The target is a helix-turn-helix transcriptional regulator from Limosilactobacillus.

Target sequence: MVENTIASQIKKYRNSRGWTQSQLADKLSVSKQTISNWETGIKVPRMGSLQKLANLFNVKIGEITNASIKNEVKETKTADLADEDTIFTYEGRQIPPEDLEYMKRLLRGGK

Starting antibody Fv, numbered sequentially along each chain: VH: EVQLVESGGVLVKPGGSLKLSCAASGFTFSDHFMSWVRQTPEKRLEWVATINDDGSETYYTDDVKGRFTVSRDNARNNLFLQMSHLRSEDTGIYYCSRFDGTRGFGFWGRGTTLTVSS VL: DIQMTQSPTSLSVSVGETVTITCRISENVNNALAWYQQKEGKSPQLLVYAANKLADGVPSRFSGSGSGTQYSLKINSLQSEDFGNYYCQHYFRMPYTFGGGTKVEIK

Predicted starting complex, target first:
């Protein structure tokens, strides 16, 4: 059984602040289900969400991601979805090109 | 209305053990963090312990770590504080409180008095 | 731990006077600050949360203010039922700590 250190740290810091999943969701403008998925390890937060979590908890992003931060998840990096030189992954798998195009279309308002 | 009723406070000798209970009603107990807060004879308020909504996380002030255990029964709407190795410094009124990280201690019970004396 | 210094420790005032109680805090608690009232023989009750928001049912003569490391509770036109002890408390992170209290006595 694989422990997800991001998931356990999010749950730990949320509870240490006395916040329910609904309250954390409200602070981040996401659904309660999104918080639940993060805390169970079903989904991994994007870097933007990790930075918001770090700010809310008043901790450094490395404290959420563990001291041994891997290359693919770095707290200071940003990447543009339109950047064809960047490979994007989700849950350790490369996002298929067709899914990436769908995401881009959604962000443009379904152009 | 929110009601919190503590019980179990008595006179105990140093080194003794005791379990406090808090019966909750008037709200969905399992949706809320719960805490124990004590008031010393000098009227100081001291946070003792907090347990999250599903009971998966517990937190304690340093003075009570290893001696006190907070727990909850969400099916019966009860909060508990198991205390052991009691000291005279543990003497006080113990309040059950509904805690919220956005509001603090919004609701308090009437308290139950623990006296630790030889 | 976050230290809370509450002043004054006691007040003797007449009905109709305005009272201000101050809470100094050893670090910024980002408005995660509450005020409680405890009347003689009763449990504490929440008056103010988030530094300046009145709890349900609290009379408008009570108000909270401040930010960062310094906060105040004000009681305008104090009434006879307002005597008792007042406490500030932060809930920014565990451990939660309370101020030492201010006893407000009717002169």
């Amino acid at each position: 059984m694989v422990e997800n250190t991001i998931a356990s740290q999010i749950k730990k810091y949320r509870n240490s602040r006395g916040w329910t999943q609904s309250q954390l969701a409200d602070k981040l403008s996401v659904s309660k289900q999104t918080i639940s998925n993060w805390e169970t390890g079903i989904k991994v937060p994007r870097m933007g969400s990790l930075q918001k979590l770090a700010n809310l908890f008043n901790v450094k992003i490395g404290e959420i991601t563990n001291a041994s931060i891997k290359n693919e998840v770095k707290e200071t990096k940003t990447a543009d979805l339109a950047d064809e030189d960047t490979i994007f992954t989700y849950e350790g798998r490369q996002i298929p090109p067709e899914d990436l195009e769908y995401m881009k279309r959604l962000l443009r308002g379904g152009k | 209305e929110v009601q919190l009723v503590e019980s179990g406070g008595v006179l105990v000798k140093p080194g003794g053990s005791l379990k406090l209970s808090c019966a909750a009603s008037g709200f969905t107990f399992s949706d809320h963090f719960m805490s124990w807060v004590r008031q010393t004879p000098e009227k100081r308020l001291e946070w003792v312990a907090t347990i999250n909504d599903d009971g998966s996380e517990t937190y304690y002030t340093d003075d009570v770590k290893g001696r006190f255990t907070v727990s909850r029964d969400n099916a019966r709407n009860n909060l508990f504080l198991q205390m052991s190795h009691l000291r005279s410094e543990d003497t006080g009124i113990y309040y059950c409180s509904r805690f919220d990280g956005t509001r603090g201690f919004g609701f308090w019970g009437r308290g139950t008095t623990l006296t630790v004396s030889s | 731990d976050i230290q809370m210094t509450q002043s004054p420790t006691s007040l003797s005032v007449s009905v109709g006077e305005t009272v201000t109680i101050t809470c100094r805090i050893s670090e910024n608690v980002n408005n995660a600050l509450a005020w409680y009232q405890q009347k003689e023989g009763k449990s504490p009750q929440l008056l103010v949360y988030a530094a300046n928001k009145l709890a349900d049912g609290v009379p408008s003569r009570f108000s909270g203010s401040g930010s960062g490391t310094q906060y105040s509770l004000k009681i305008n036109s104090l009434q006879s039922e307002d005597f008792g002890n007042y406490y500030c408390q932060h809930y920014f992170r565990m451990p939660y700590t309370f101020g030492g209290g201010t006893k407000v006595e009717i002169k």

All structures and outcomes here are computed predictions, and none has been confirmed by experiment.

## Heavy-chain Phe33 to Ala

In CDR-H1, heavy-chain Phe33 rests against the target's Asn15, Gly18, Trp19 and Thr20. How does an Ala variant fare against the starting design, our first template?

Prediction: It fares far worse.

No reliable pose emerges. A methyl group probably leaves empty most of the space the ring filled.

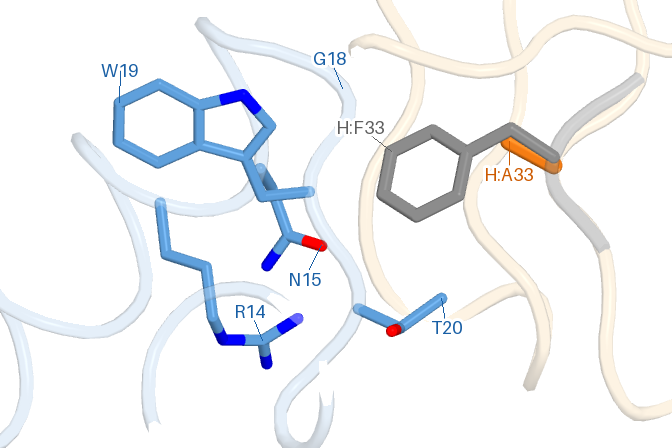
Heavy-chain Phe33 to Ala, overlaid on the template's pose, with the old side chain gray, the new one orange and target residues, including Asn15, Gly18, Trp19 and Thr20, blue. Each close-up shows one of several predicted models, with close polar atoms joined by dashes; only those that persist from model to model count as bonds in the text.

## Heavy-chain Phe33 to Leu

What happens to binding if the same ring, lying across the target's Gly18 loop, becomes Leu?

Prediction: Binding gets weaker.

The pose is again uncertain. Leu is hydrophobic, but its branched shape may be a poor substitute for a flat ring.

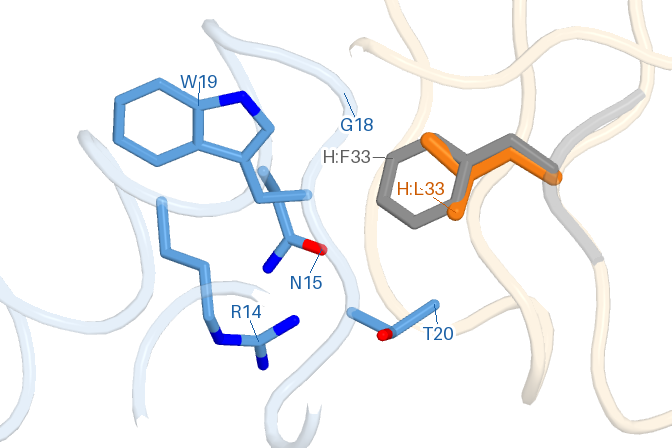
Heavy-chain Phe33 to Leu, overlaid on the template's pose near target Asn15, Gly18, Trp19 and Thr20.

## Light-chain Phe92 to Tyr and Arg93 to Val

In CDR-L3, light-chain Phe92 leans on the target's Arg17 and hydrogen-bonds to it through its backbone, while Arg93 grazes the target's Ser16. Does changing them to Tyr and Val damage the interface?

Prediction: No, it likely benefits binding.

Tyr92 keeps those contacts and adds a hydrogen bond to the target's Asn58. Val93 brushes Ser16 and Arg17, and removes a positive charge near that target arginine. Either mutation could be responsible, and both enter the template.

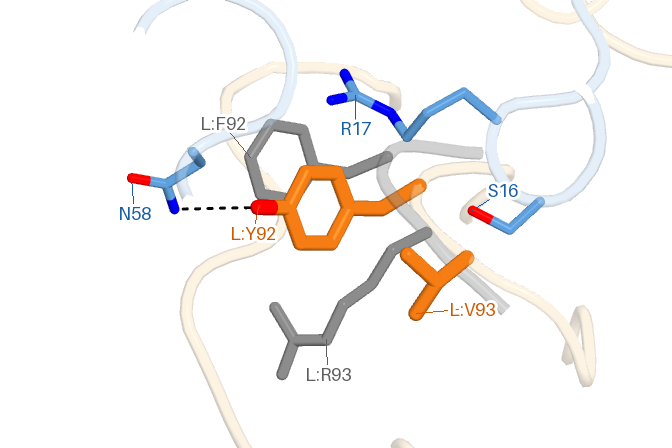
Light-chain Phe92 to Tyr and Arg93 to Val, with target Ser16, Arg17 and Asn58.

## Heavy-chain Asn52 to Asp, light-chain Tyr92 to Trp

Heavy-chain Asn52, in CDR-H2, hydrogen-bonds to the target's Asn15, and light-chain Tyr92 touches the target's Arg17 and Asn58. How does a variant with Asp52 and Trp92 compare with the template?

Prediction: It fares worse.

Asp52 still bonds to Asn15, and Trp92 holds Arg17 but loses Asn58. New hydrogen bonds from heavy-chain Ser56 to target Lys11 and heavy-chain Tyr59 to Asn15 do not compensate. The cost could lie in the added charge, the larger ring or both.

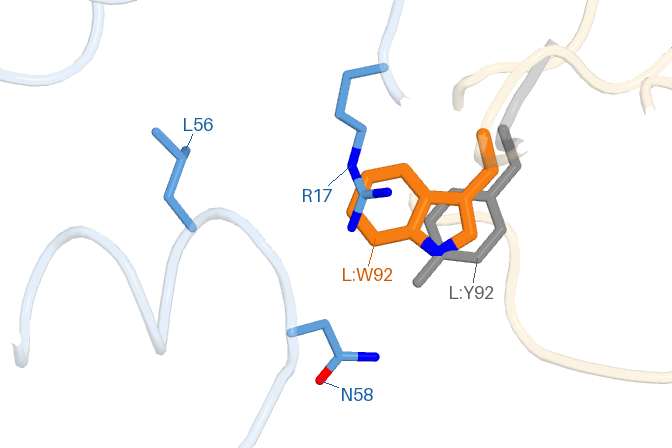
Light-chain Tyr92 to Trp, with target Arg17, Leu56 and Asn58.

## Heavy-chain Phe33 to Ser

Heavy-chain Phe33 still covers the target's Asn15 and Gly18 to Thr20. What happens to binding with Ser here?

Prediction: Binding gets much weaker.

The model finds no dependable pose. A small polar group seems unable to replace the ring's broad contact.

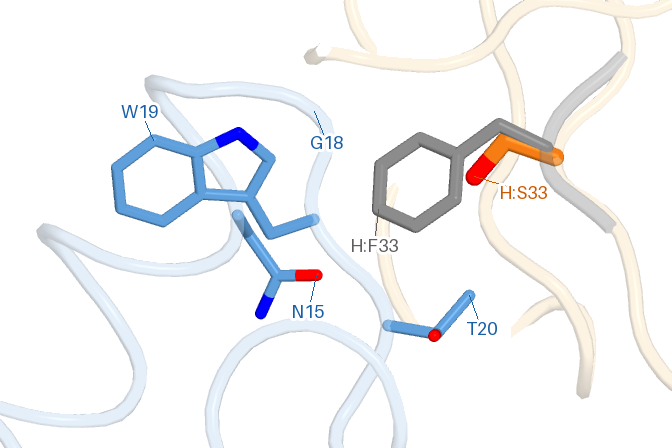
Heavy-chain Phe33 to Ser, overlaid on the template's pose near target Asn15, Gly18, Trp19 and Thr20.

## Heavy-chain Asn52 to Thr

Does changing heavy-chain Asn52, which hydrogen-bonds to the target's Asn15, to Thr harm the interface?

Prediction: No, binding likely holds at about the same level.

Thr52 only skims Asn15, but heavy-chain Tyr59 gains a hydrogen bond to that residue, perhaps making up the difference. The template keeps Asn52.

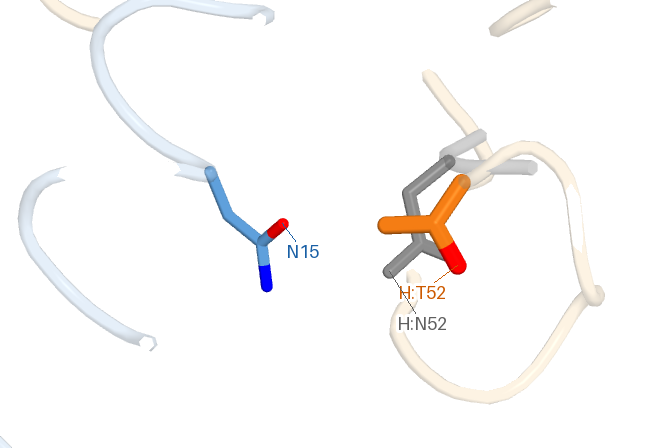
Heavy-chain Asn52 to Thr, with target Asn15.

## Light-chain Tyr92 to Phe

Light-chain Tyr92 lies against the target's Arg17 and hydrogen-bonds to its Asn58. How does a variant that returns to Phe fare?

Prediction: It fares about equally.

The Asn58 bond disappears, the Arg17 contacts remain, and heavy-chain Asn52 settles against the target's Asn15. The hydroxyl thus looks dispensable, suggesting that light-chain Arg93 to Val supplied much of the earlier gain. Tyr92 stays in the template.

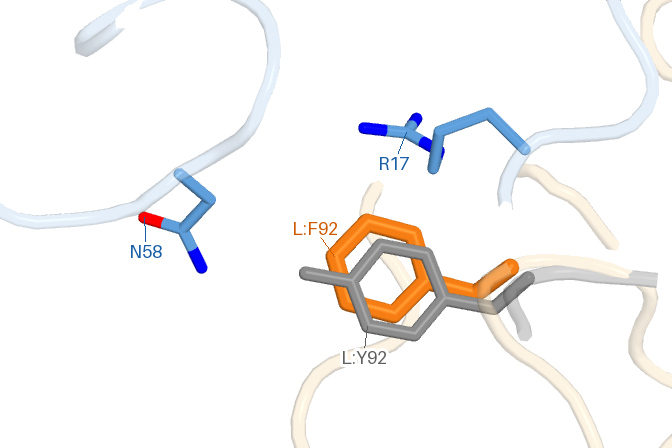
Light-chain Tyr92 to Phe, with target Arg17 and Asn58.

## Light-chain Ala32 to Asp

Light-chain Ala32, in CDR-L1, has no consistent contact with the target. What happens to binding if we go with Asp?

Prediction: It improves.

Asp32 forms a salt bridge with the target's Arg17, and heavy-chain Asn52 nestles against the target's Asn15. Giving the arginine a negative partner is the likely benefit. Asp32 joins the template.

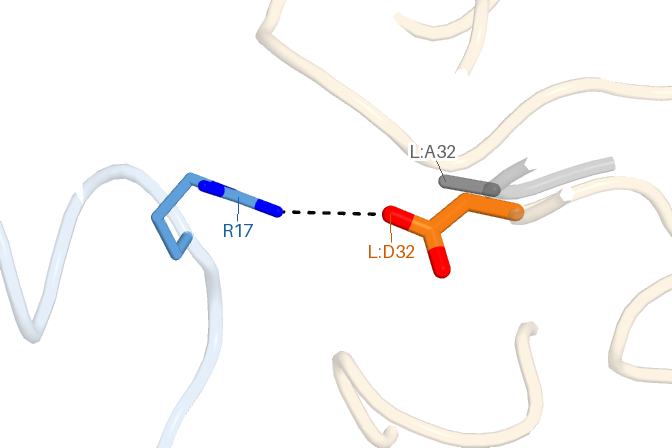
Light-chain Ala32 to Asp, with target Arg17.

## Heavy-chain Glu57 to Phe

Heavy-chain Glu57, in CDR-H2, sits against the target's Asn15. Does a mutation to Phe hurt the interface?

Prediction: No, binding likely gains.

Phe57 touches the same residue, so the contacts alone do not explain the result. A ring may cover this helix surface better than a flexible, charged side chain. Phe57 is carried forward.

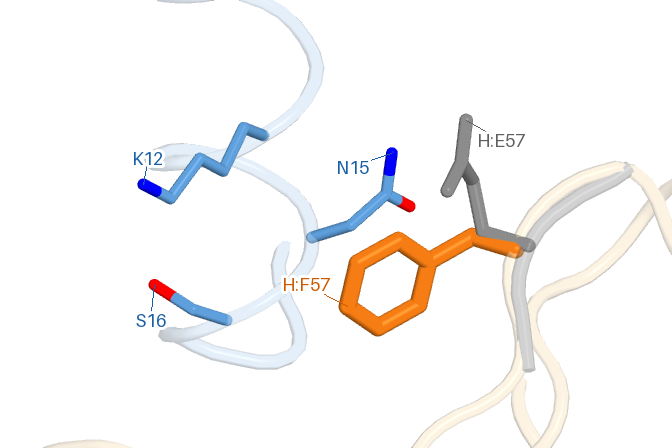
Heavy-chain Glu57 to Phe, with the old binder overlaid on the new pose near target Lys12, Asn15 and Ser16.

## Heavy-chain Phe33 to Ser in the updated template

With light-chain Asp32 and heavy-chain Phe57 in place, heavy-chain Phe33 still meets the target's Asn15, Gly18, Trp19 and Thr20. How does Ser fare now?

Prediction: It fares far worse.

This time there is a pose, but Ser33 hardly reaches Gly18 and Thr20, and heavy-chain Asn52 loses its close fit against Asn15. The gains elsewhere apparently cannot replace the ring.

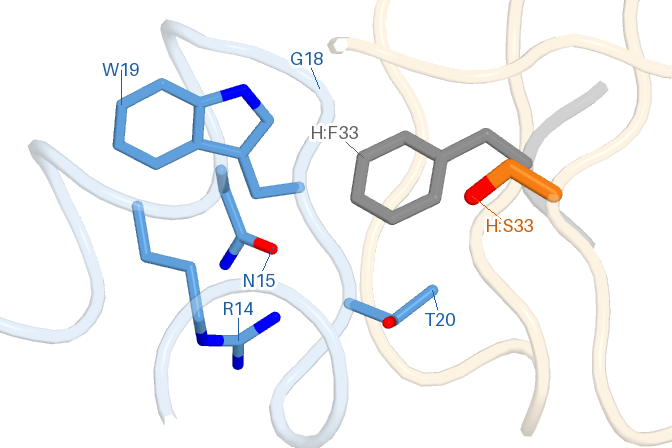
Heavy-chain Phe33 to Ser, with target Asn15, Gly18, Trp19 and Thr20.

## Heavy-chain Phe57 to Ser

Heavy-chain Phe57 lies against the target's Asn15. What does Ser here do to binding?

Prediction: Binding weakens.

Ser57 keeps the contact and even adds a hydrogen bond to Asn15. Since both Ser and Glu trail Phe, a broad aromatic surface probably matters more here than polarity.

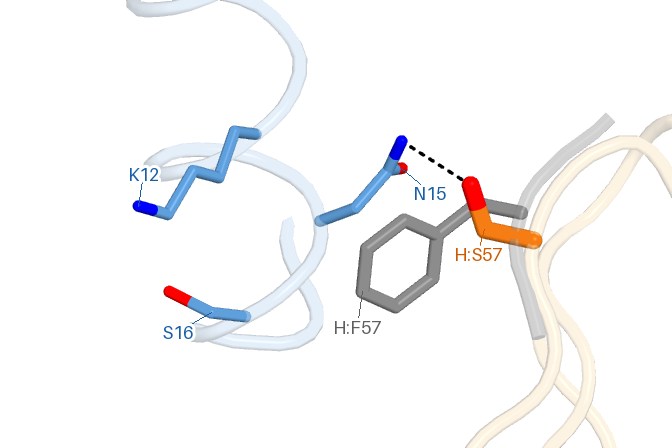
Heavy-chain Phe57 to Ser, with target Lys12, Asn15 and Ser16.

## Heavy-chain Asn52 to Glu, light-chain Tyr92 to Phe

Heavy-chain Asn52 fits against and hydrogen-bonds to the target's Asn15, while light-chain Tyr92 engages the target's Arg17 and Asn58. Do Glu52 and Phe92 together damage the interface?

Prediction: Yes, binding likely suffers badly.

No trustworthy pose appears. Phe92 alone made little difference in an earlier template, so suspicion falls on Glu52, whose length and charge may not fit beside Asn15.

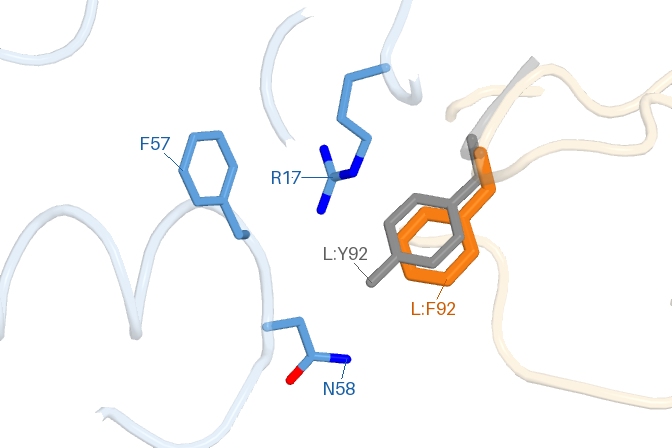
Light-chain Tyr92 to Phe, overlaid on the template's pose near target Arg17, Phe57 and Asn58.

## Heavy-chain Asp53 to Tyr

Heavy-chain Asp53, in CDR-H2, just grazes the target's Thr20. How does a Tyr variant compare with the template?

Prediction: It fares far worse.

Tyr53 hydrogen-bonds to the target's Arg14 and presses against Thr20, but heavy-chain Phe33 loses its own contact with Thr20. The new ring may crowd Phe33, and losing a negative charge near Arg14 could also be costly.

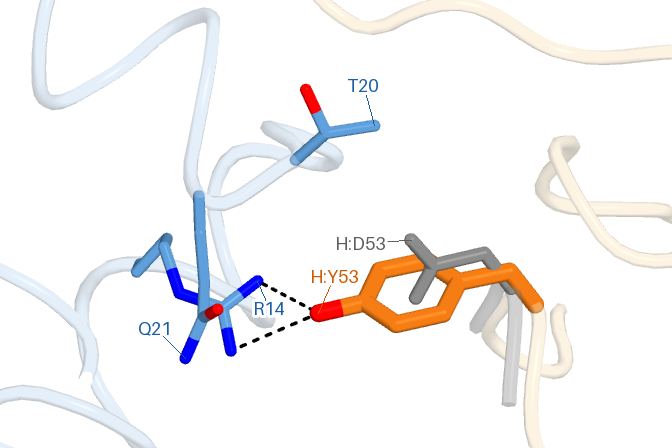
Heavy-chain Asp53 to Tyr, with target Arg14, Thr20 and Gln21.

## Light-chain Tyr96 to Leu

Light-chain Tyr96, in CDR-L3, began with a hydrogen bond to the backbone of the target's Ser16, but now only brushes Ser16, Arg17 and Gly18. What happens to binding with Leu?

Prediction: It improves.

Leu96 makes no lasting target contact, so direct interactions do not explain the gain. A smaller side chain might let neighboring residues settle better. Leu96 enters the template.

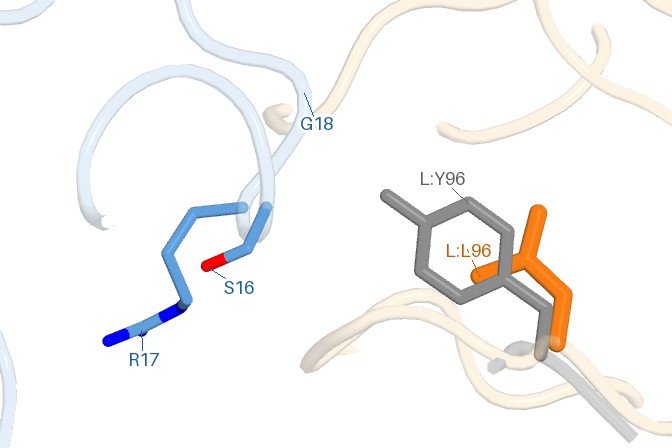
Light-chain Tyr96 to Leu, with target Ser16, Arg17 and Gly18.

## Heavy-chain Asn52 to Thr, light-chain Met94 to Ala

Heavy-chain Asn52 holds the target's Asn15. Light-chain Met94, in CDR-L3, rests on the target's Ser16, and their backbones share a hydrogen bond. Do Thr52 and Ala94 together harm the interface?

Prediction: Yes, binding likely drops sharply.

Thr52 touches Asn15 without a hydrogen bond. Ala94 loses the backbone bond and scarcely meets Ser16, while light-chain Val93 loses its fit against target Ser16 and Arg17. A new salt bridge from heavy-chain Asp54 to target Lys11 does not rescue the variant. Thr52 was tolerated in an earlier template, so losing Met94 is the likelier cause, though Ala94 is not tried alone.

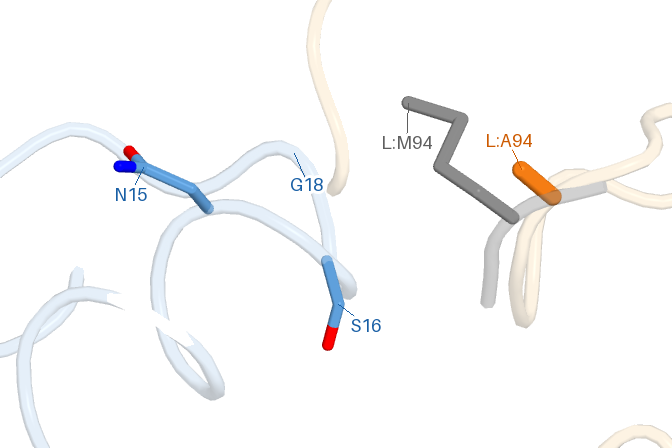
Light-chain Met94 to Ala, with target Asn15, Ser16 and Gly18.

## Heavy-chain Phe57 to Tyr

In the current template, heavy-chain Phe57 spans the target's Lys11, Lys12 and Asn15. How does the Tyr variant fare?

Prediction: It fares about equally.

Tyr57 covers the same residues, suggesting that the ring does the work and the hydroxyl adds little. The template keeps Phe57.

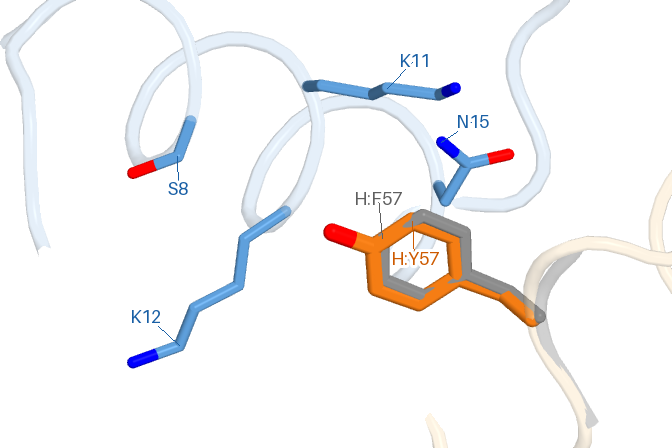
Heavy-chain Phe57 to Tyr, with target Ser8, Lys11, Lys12 and Asn15.

## What this target wants

The best design carries heavy-chain Glu57 to Phe and light-chain Ala32 to Asp, Phe92 to Tyr, Arg93 to Val and Tyr96 to Leu. It has a confidently modelled interface and is predicted to bind far better than the starting design.

Final sequence: VH: EVQLVESGGVLVKPGGSLKLSCAASGFTFSDHFMSWVRQTPEKRLEWVATINDDGSFTYYTDDVKGRFTVSRDNARNNLFLQMSHLRSEDTGIYYCSRFDGTRGFGFWGRGTTLTVSS VL: DIQMTQSPTSLSVSVGETVTITCRISENVNNDLAWYQQKEGKSPQLLVYAANKLADGVPSRFSGSGSGTQYSLKINSLQSEDFGNYYCQHYYVMPLTFGGGTKVEIK

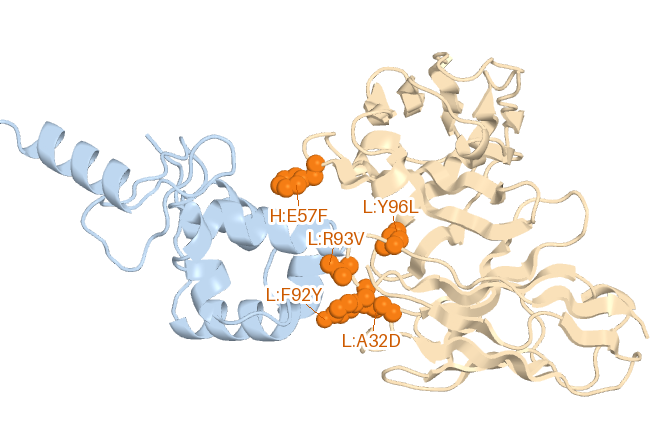
The final complex, with the target pale blue, the binder pale orange and side chains that differ from the start as orange spheres.

The modelled interface centers on the target's helix end, from Lys11 to Arg17, and the loop from Gly18 to Thr20. On the heavy chain, the predictions favor Phe33 across that loop, Phe or Tyr at 57 along the helix, and a compact, neutral Asn or Thr at 52 beside Asn15. Heavy-chain Tyr59 and CDR-H3 residues Phe99 to Thr102 add contacts with target Asn15, Ser16, Gly18, Trp19 and Gln23, but their importance is untested.

On the light chain, the predictions favor surrounding the target's Arg17 with an acidic Asp32, Phe or Tyr at 92, and Val rather than Arg at 93. They also favor Leu over Tyr at 96 and, less certainly, keeping Met94 against the target's Ser16.

They argue against shrinking the rings at heavy-chain 33 and 57 or putting bulky Tyr at heavy-chain 53. Acidic residues at heavy-chain 52 also look risky, though they appear only in paired mutations. Throughout, a new hydrogen bond is no guarantee of better predicted binding, especially when it comes at the expense of a well-fitted ring.